# Editing a nanobody against a GAF domain protein

The surface this nanobody covers belongs to a GAF domain-containing protein from Comamonadaceae. Strands supply phenylalanine, valine and leucine side chains, a helical stretch adds a tyrosine and another leucine, and loops contribute prolines alongside charged and nonpolar residues.

The target sequence: MPIPRSLEGLTATVQTDGAAAAIRYLNDGVAHRFTGLYLLENGVMRNLLLYDKAGEIRPTYLAEVPLETSFCQFVLRDGVFTTSDSALDSRLDGHPYQGVMVSYHGVPWQTSNGEIGGTLCHFDLLPLDISDTEFALLQMAAQLLPAHLPAYPAA

The starting nanobody, 125 residues long: QVQLVESGGGSVQAGGSLRLSCVASGDLSWIETMGWFRQAPGKEREGVAALIPFFGKTYYADSVKGRFTVSLDNAKNTVYLQMNSLKPEDTALYYCAAFEGPVAGGIDEGDVKYWGQGTQVTVSA

The predicted pose of the binder on its target:
Amino acid sequence: MPIPRSLEGLTATVQTDGAAAAIRYLNDGVAHRFTGLYLLENGVMRNLLLYDKAGEIRPTYLAEVPLETSFCQFVLRDGVFTTSDSALDSRLDGHPYQGVMVSYHGVPWQTSNGEIGGTLCHFDLLPLDISDTEFALLQMAAQLLPAHLPAYPAA
Amino acid sequence: QVQLVESGGGSVQAGGSLRLSCVASGDLSWIETMGWFRQAPGKEREGVAALIPFFGKTYYADSVKGRFTVSLDNAKNTVYLQMNSLKPEDTALYYCAAFEGPVAGGIDEGDVKYWGQGTQVTVSA
Repeated sequence: MPIPRSLEGLTATVQTDGAAAAIRYLNDGVAHRFTGLYLLENGVMRNLLLYDKAGEIRPTYLAEVPLETSFCQFVLRDGVFTTSDSALDSRLDGHPYQGVMVSYHGVPWQTSNGEIGGTLCHFDLLPLDISDTEFALLQMAAQLLPAHLPAYPAA
Repeated sequence: QVQLVESGGGSVQAGGSLRLSCVASGDLSWIETMGWFRQAPGKEREGVAALIPFFGKTYYADSVKGRFTVSLDNAKNTVYLQMNSLKPEDTALYYCAAFEGPVAGGIDEGDVKYWGQGTQVTVSA
């Protein structure tokens, strides 16, 4: 039987092993290949943490994506954004990543001042759902992780 | 501005192999797809292969599937085109290309933001 997943377990992971381990903890509960935490800065989403189930290393310059070409824009506009299959999601008609980033489940995180800091998301090239329990855990992580983020090197 | 410099072109006999390289430099922050096009004499330039570096997702023209492989060396900002089982109809000027968006269906020349100078590949019977 899998160990029950909870805010308590997530908190212990962050305190013991840091925010990158927490991103992996979140990812372990979903089928999505990627879990990422992004900082919004001047219309650009900068990746601060990424877990990739495939273990691939990416060039540093890919850490930044324009807000307007990412699904993060909808998280910031609407509060959360989820799609289990972007190819079938008419809200995304005309978006350059429709059918490329196929599943996306994202929530906003906030700075200590309550301002939007960026997004925390699961995503994949395959159509995937997220359970209510795992989505709730992602939302709770978005409240917890900002206090534990590492220093941000320039891209 | 992005600069793309190809190398590795040349002449081979049919059935042979070549590996093309494209070194990318400059401000790569907005480049989301790298790819290869080719233009044979008297023909329109056509997409050959593309790669979305973030996902490692690759796309190929039907005419080259199974024979050509596009890849990325993260440390060198270099995109490769490995061309195996070459045929005389692969003879063309090969161009490296960079796009500010993804490739979702076809490798469309109209979406290309930056081009390399081209490198000649000649395949003799």

Numbering runs sequentially along each chain, without an antibody numbering scheme. Every structure and outcome here is a computed prediction, and none has been checked in the lab.

In the starting model, the binder's CDR1 loop rests against target Val44, Tyr61, Pro66 and Tyr97. CDR2 meets a patch around target Phe34 and Phe123, CDR3 lies on the target loop from Pro96 to Val100, and the framework reaches target Ile57 to Pro59. Each step applies edits chosen by a script to the best design so far, which we call the template.

## Step 1: W30R

With W30R in place, predicted binding is stronger than for the starting design. In CDR1, Trp30 lies against target Val44 and Pro66, whereas Arg30 only grazes Pro66 and Glu68. The contacts alone don't explain the gain, though this spot may be a poor fit for a bulky ring. The edit enters the template.

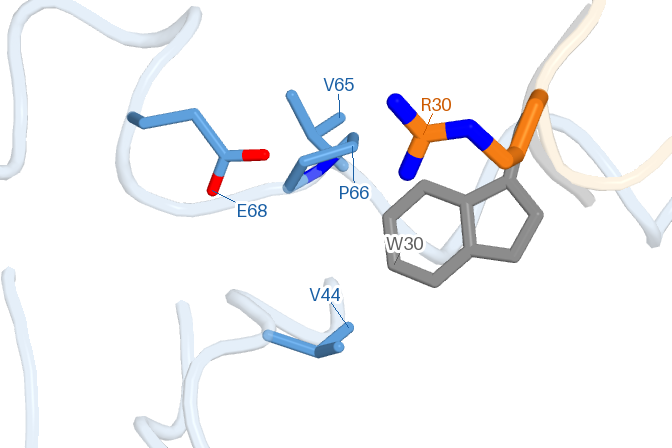
W30R near target Val44, Pro66 and Glu68, with the old side chain in gray, the new one in orange and target residues in blue. Here and below, any dashes link polar atoms that lie close in one sampled model; the discussion ignores those that don't recur across predictions.

## Step 2: F54K

With F54K, the binder's modelled hold on the target loosens sharply. Phe54 of CDR2 nestles among target Phe34, Leu50, Arg58, Leu62 and Phe123, and makes a backbone hydrogen bond to Arg58. The lysine variant cannot be placed reliably, probably because burying a charge among mostly oily neighbors is costly. Phe54 stays.

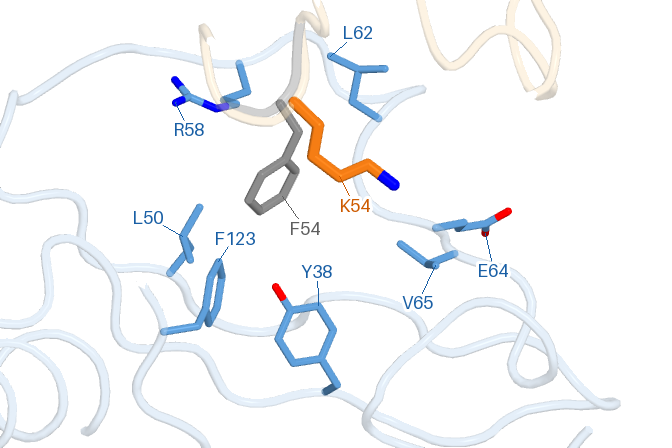
F54K among target Leu50, Arg58, Leu62 and Phe123.

## Step 3: S29L, E32A and G101I

The binder is changed by S29L, E32A and G101I, and the predicted result is essentially no net effect. In CDR1, Ser29 skims target Tyr61 and Glu64, while Leu29 settles against Val44, Glu64, Val65 and Pro66. Binder Ala32 gives up the glutamate's hydrogen bond and packing with target Tyr97. In CDR3, Ile101 reaches target Pro96, where glycine has no lasting contact. Gains and losses may cancel, or each may be small. The template is unchanged.

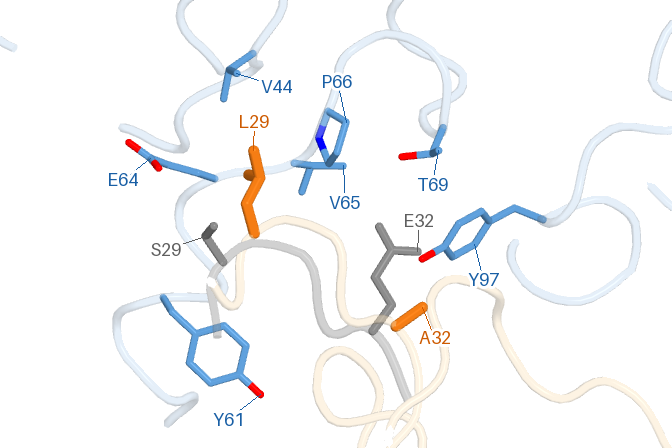
S29L and E32A with target Val44, Glu64, Val65, Pro66 and Tyr97.

## Step 4: E32Y

Should E32Y be made, recognition of the target is predicted to deteriorate badly. The binder's Glu32 leans on target Tyr97 and hydrogen-bonds to it, but with tyrosine no trustworthy complex emerges. The larger, stiffer side chain may not fit the available space. The edit is dropped.

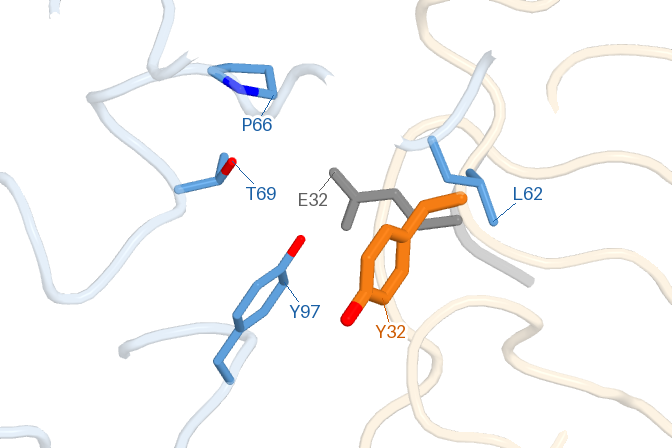
E32Y beside target Leu62, Pro66, Thr69 and Tyr97.

## Step 5: R30S, I52L and A104S

The combination of R30S, I52L and A104S is worth a look, because it greatly impairs predicted binding. The original binder residues make only glancing contacts: Arg30 with target Pro66 and Glu68, Ile52 of CDR2 with target Val100, and Ala104 of CDR3 with target Gln98 and Val100. Such light contacts don't explain why the variant has no dependable placement. The template stands.

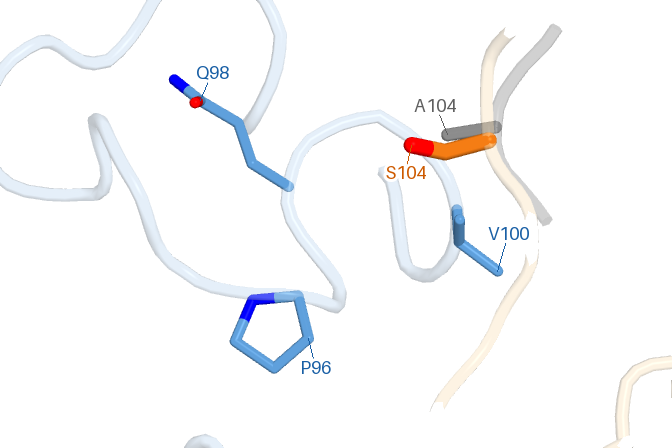
A104S near target Pro96, Gln98 and Val100.

## Step 6: L28R, F55K and P102N

Note that L28R, F55K and P102N together are expected to weaken the complex severely. In the template, Leu28 of CDR1 rests on target Tyr61, and Pro102 of CDR3 on target Pro96, Tyr97 and Val100. Phe55 of CDR2 covers target Phe34, Met101, Phe123 and Leu125, with a backbone hydrogen bond to Arg33.

The variant's position is uncertain. Putting charged or polar groups on these nonpolar surfaces is a likely cause, though no single edit can be blamed. None is kept.

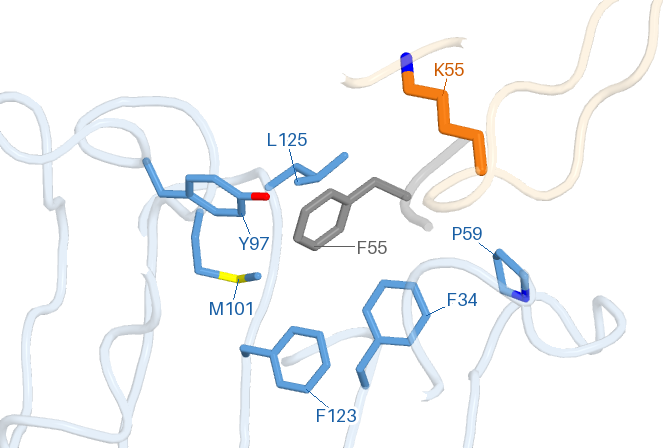
F55K with target Phe34, Met101, Phe123 and Leu125.

## Step 7: L28V, I31Y and P53E

With L28V, I31Y and P53E in place, computed binding is far weaker than for the template. Binder Leu28 sits against target Tyr61, while Ile31 of CDR1 and Pro53 of CDR2 brush target Tyr61 and Leu62. No clear arrangement survives the edits. Shorter reach, extra bulk or a new charge beside this helical stretch could each contribute, and the set is discarded.

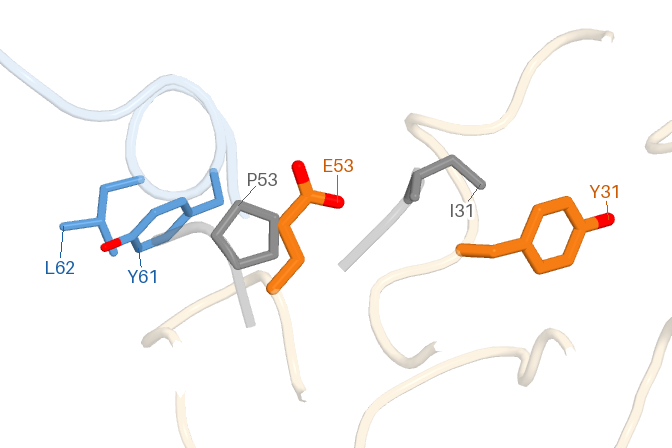
P53E and I31Y beside target Tyr61 and Leu62.

## Step 8: S29N and F55W

With S29N and F55W, the binder's predicted hold loosens. Binder Asn29 meets target Thr60, replacing serine's faint contacts. Binder Trp55 keeps target Met101, Phe123 and Leu125 and adds Leu62 and Val100, but loses Phe34 and the backbone hydrogen bond to Arg33.

The whole binder shifts. Its Glu32, Ile52 and Phe54 gain contact with target Tyr61, Val100 and Pro59, respectively, while its Leu28 leaves target Tyr61 and its Phe54 loses both packing and hydrogen bonding with target Arg58. The larger ring may push the binder out of register, although it is not tested alone. Neither edit is kept.

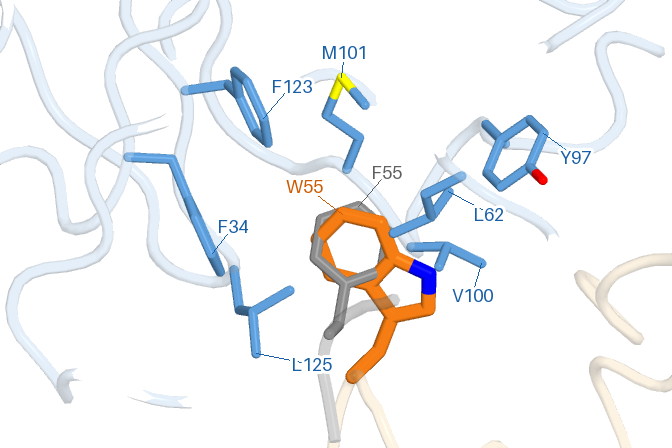
F55W among target Phe34, Leu62, Val100, Met101, Phe123 and Leu125.

## Step 9: F54L

The binder is changed by F54L, and what follows is a large predicted impairment. Binder Phe54 fills the space by target Phe34, Leu62 and Phe123, but the leucine variant finds no convincing fit. Since leucine is also hydrophobic, the site appears to need the size or flat aromatic face of phenylalanine. The template keeps it.

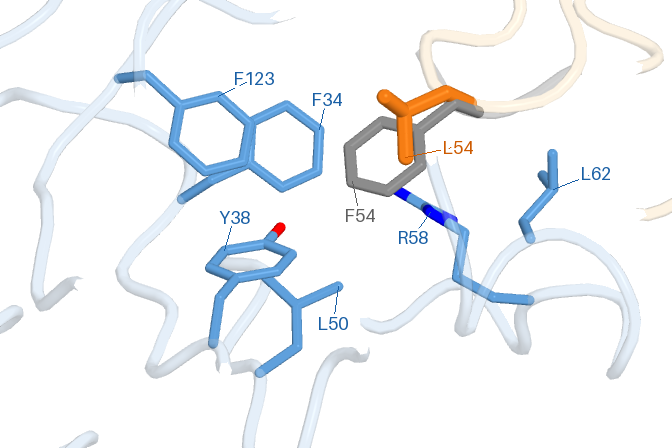
F54L among target Phe34, Leu50, Arg58, Leu62 and Phe123.

## Step 10: E32A

Should E32A be made alone, recognition is expected to continue much as before. Binder Ala32 hardly reaches target Tyr97, so the glutamate's hydrogen bond seems to add little, perhaps because it only repays the cost of shedding water. Together with E32Y, this suggests that avoiding bulk matters more here than keeping the bond. The edit is not adopted at this step.

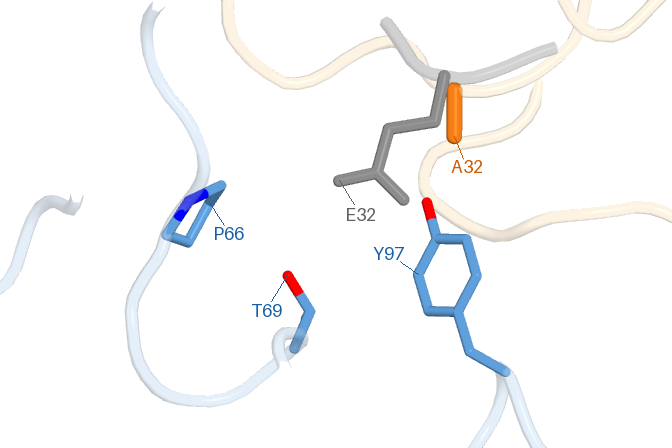
E32A near target Pro66, Thr69 and Tyr97.

## Step 11: I52F and F54L

The pairing of I52F and F54L deserves a look, because it severely impairs modelled binding. Binder Ile52 only skims target Val100, while Phe54 occupies the patch around target Phe34 and Phe123. As with F54L alone, the variant cannot be positioned with confidence, so a ring at position 52 apparently cannot replace the missing one. Both edits are dropped.

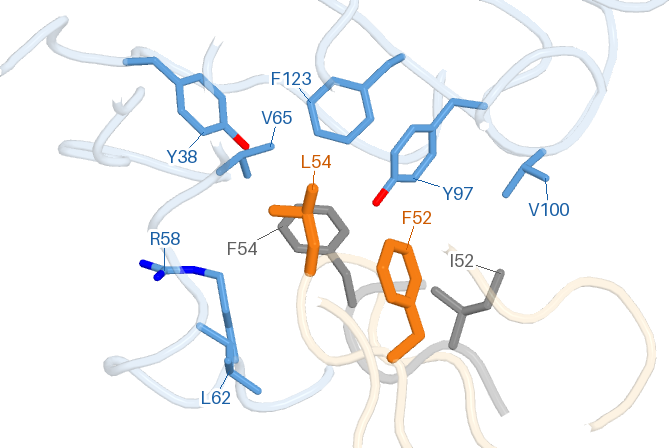
F54L and I52F with target Arg58, Leu62, Tyr97, Val100 and Phe123.

## Step 12: S29L and I52L

Note that S29L with I52L is expected to strengthen the complex. Binder Leu29 again trades serine's light touch for packing against target Val44, Glu64, Val65 and Pro66. Binder Leu52 stays peripheral, grazing target Tyr97 as well as Val100. Elsewhere, the binder's Pro53 picks up contact with target Leu62, and its framework residues Leu72 and Asn77 with target Pro59 and Tyr61, respectively.

Covering the strand's nonpolar surface plausibly helps, but S29L also belongs to the neutral set in step 3, so credit goes to the pair. Both join the template.

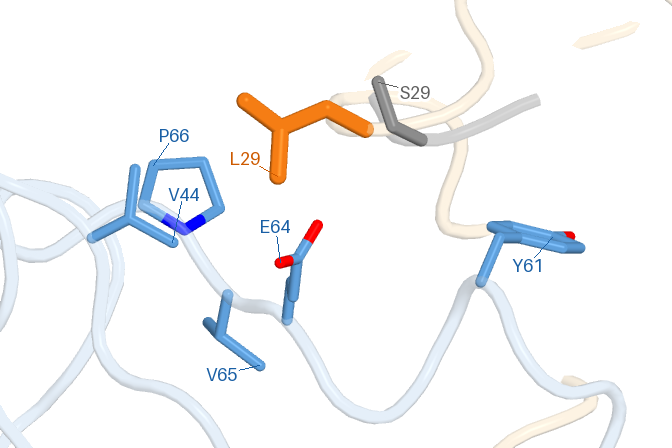
S29L with target Val44, Tyr61, Glu64, Val65 and Pro66.

## Step 13: P53D

With P53D in place, predicted binding is much weaker than for the template. Binder Pro53 now rests on target Leu62, and the aspartate variant has no well-defined placement. Proline may hold CDR2 in shape, and an acid probably suits this oily neighbor poorly, which also fits step 7. Pro53 stays.

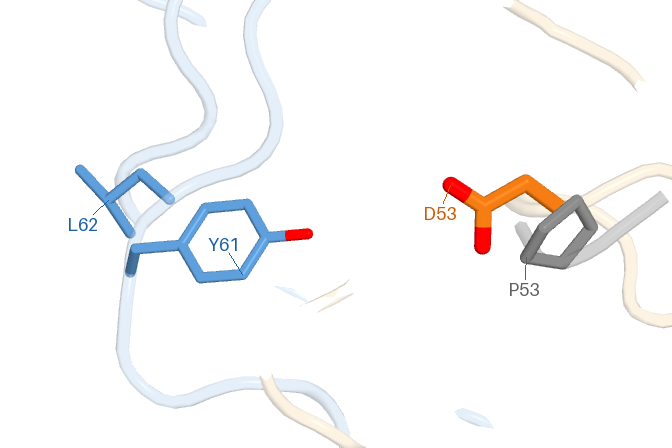
P53D beside target Tyr61 and Leu62.

## Step 14: L29I, F55L and P102W

With L29I, F55L and P102W, the computed hold loosens greatly. The edits change the branching of binder Leu29 against target Val44 and Pro66, remove the binder's ring from target Phe34, Phe123 and Leu125, and add bulk by target Pro96, Tyr97 and Val100. All the new residues are hydrophobic, which points to shape, but there is no reliable complex to inspect and the effects cannot be separated. The template is retained.

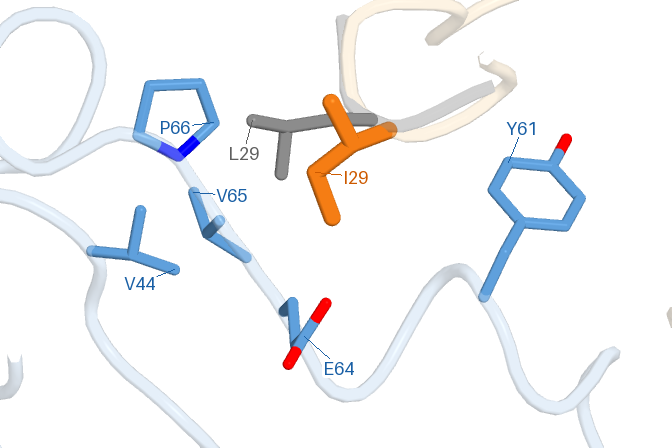
L29I, laid onto the earlier design's pose, with target Val44, Glu64, Val65 and Pro66.

## Step 15: R30G

The binder is changed by R30G, and predicted binding is enhanced. In the current template, Arg30 lies against target Pro66 and forms a salt bridge with Glu68. Glycine keeps only a faint touch on Pro66, but neighboring binder Ile31 gains a backbone hydrogen bond to target Tyr61. Glycine's flexibility may let CDR1 settle in a way that outweighs the lost salt bridge. Gly30 is carried forward.

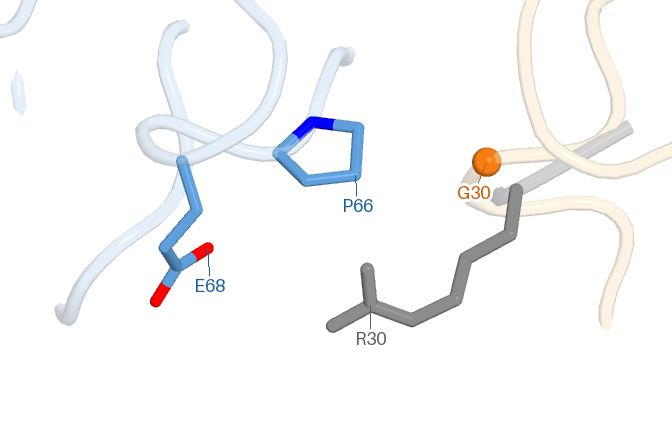
R30G near target Pro66 and Glu68.

## Step 16: E32A, G101I and A104S

Should E32A, G101I and A104S be made, recognition is predicted to improve. Binder Ala32 loses the hydrogen bond to target Tyr97, binder Ile101 presses on target Pro96 where glycine merely brushes Tyr97, and binder Ser104 grazes target Val100 as alanine does. The binder's Ile31 also gains packing against target Tyr61, while its Pro53 and Phe54 lose theirs against target Leu62 and Leu50, respectively.

The new nonpolar contacts may help, but no edit is isolated, and each has appeared earlier in a variant that brings no gain. All three enter the template.

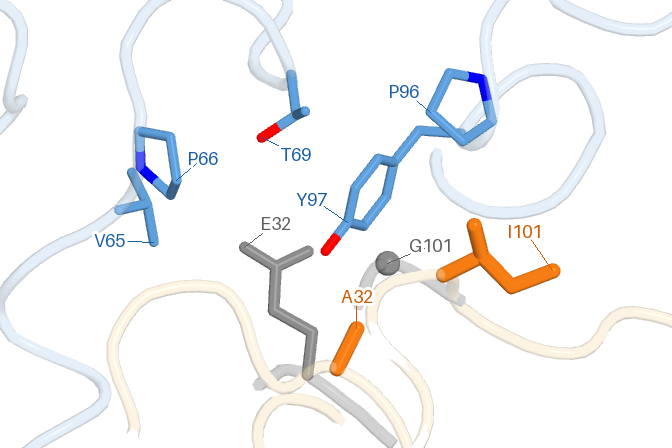
E32A and G101I with target Pro66, Thr69, Pro96 and Tyr97.

## Step 17: F55D, I101M and P102S

The set F55D, I101M and P102S merits a look, because it sharply impairs expected binding. In the template, Phe55 covers target Phe34, Phe123 and Leu125, while binder Ile101 and Pro102 lie on the target's Pro96 loop. The variant yields no credible arrangement. An aspartate facing the aromatic patch is a plausible cause, though the CDR3 edits may share responsibility. None is kept.

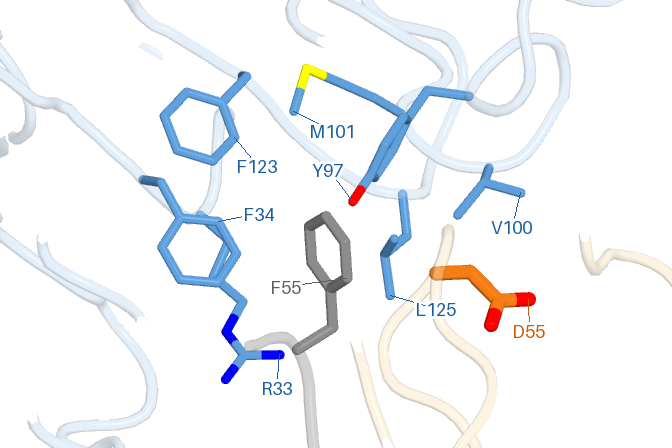
F55D, laid onto the earlier design's pose, with target Arg33, Phe34, Phe123 and Leu125.

## The resulting design

The best design is the template from step 16, which differs from the start by S29L, R30G, E32A, I52L, G101I and A104S. It is predicted to bind far better than the starting nanobody, and its interface is modelled with confidence.

Its sequence: QVQLVESGGGSVQAGGSLRLSCVASGDLLGIATMGWFRQAPGKEREGVAALLPFFGKTYYADSVKGRFTVSLDNAKNTVYLQMNSLKPEDTALYYCAAFEIPVSGGIDEGDVKYWGQGTQVTVSA

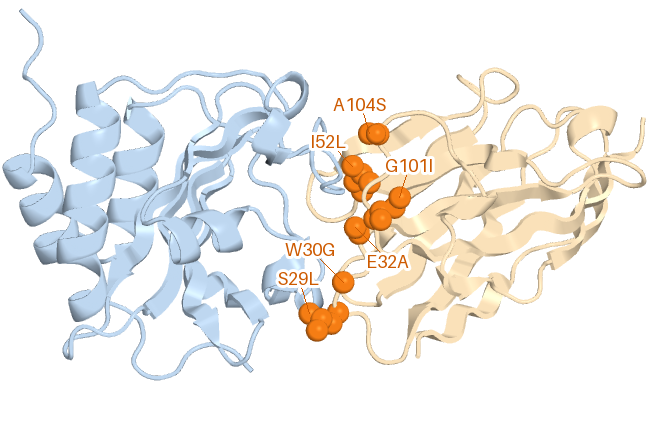
The whole final complex, with the target in pale blue, the binder in pale orange and the side chains that differ from the start as orange spheres.

## What this target wants from a binder

The predictions favor phenylalanines at binder positions 54 and 55, covering target Phe34 and Phe123 and making backbone hydrogen bonds to target Arg58 and Arg33. The evidence is firmest at position 54, since position 55 is only ever edited alongside others. Proline is favored just before them, at 53.

Around this core, the favored design places nonpolar side chains on nonpolar surfaces: Leu28 and Ile31 on target Tyr61, Leu29 on target Val44 and Glu64 to Pro66, and Ile101 and Pro102 on the target's Pro96 loop. From the framework, Leu72 and Asn74 rest on target Pro59, and Asn74 hydrogen-bonds to the backbone of target Ile57. Glycine suits binder position 30, and alanine is enough at 32.

The predictions argue against charges at binder positions 53 to 55, leucine at 54, and large rings at 30 or 32. They also favor judging edits in context, since I52L and A104S appear both in a sharply weakened variant and in the best design.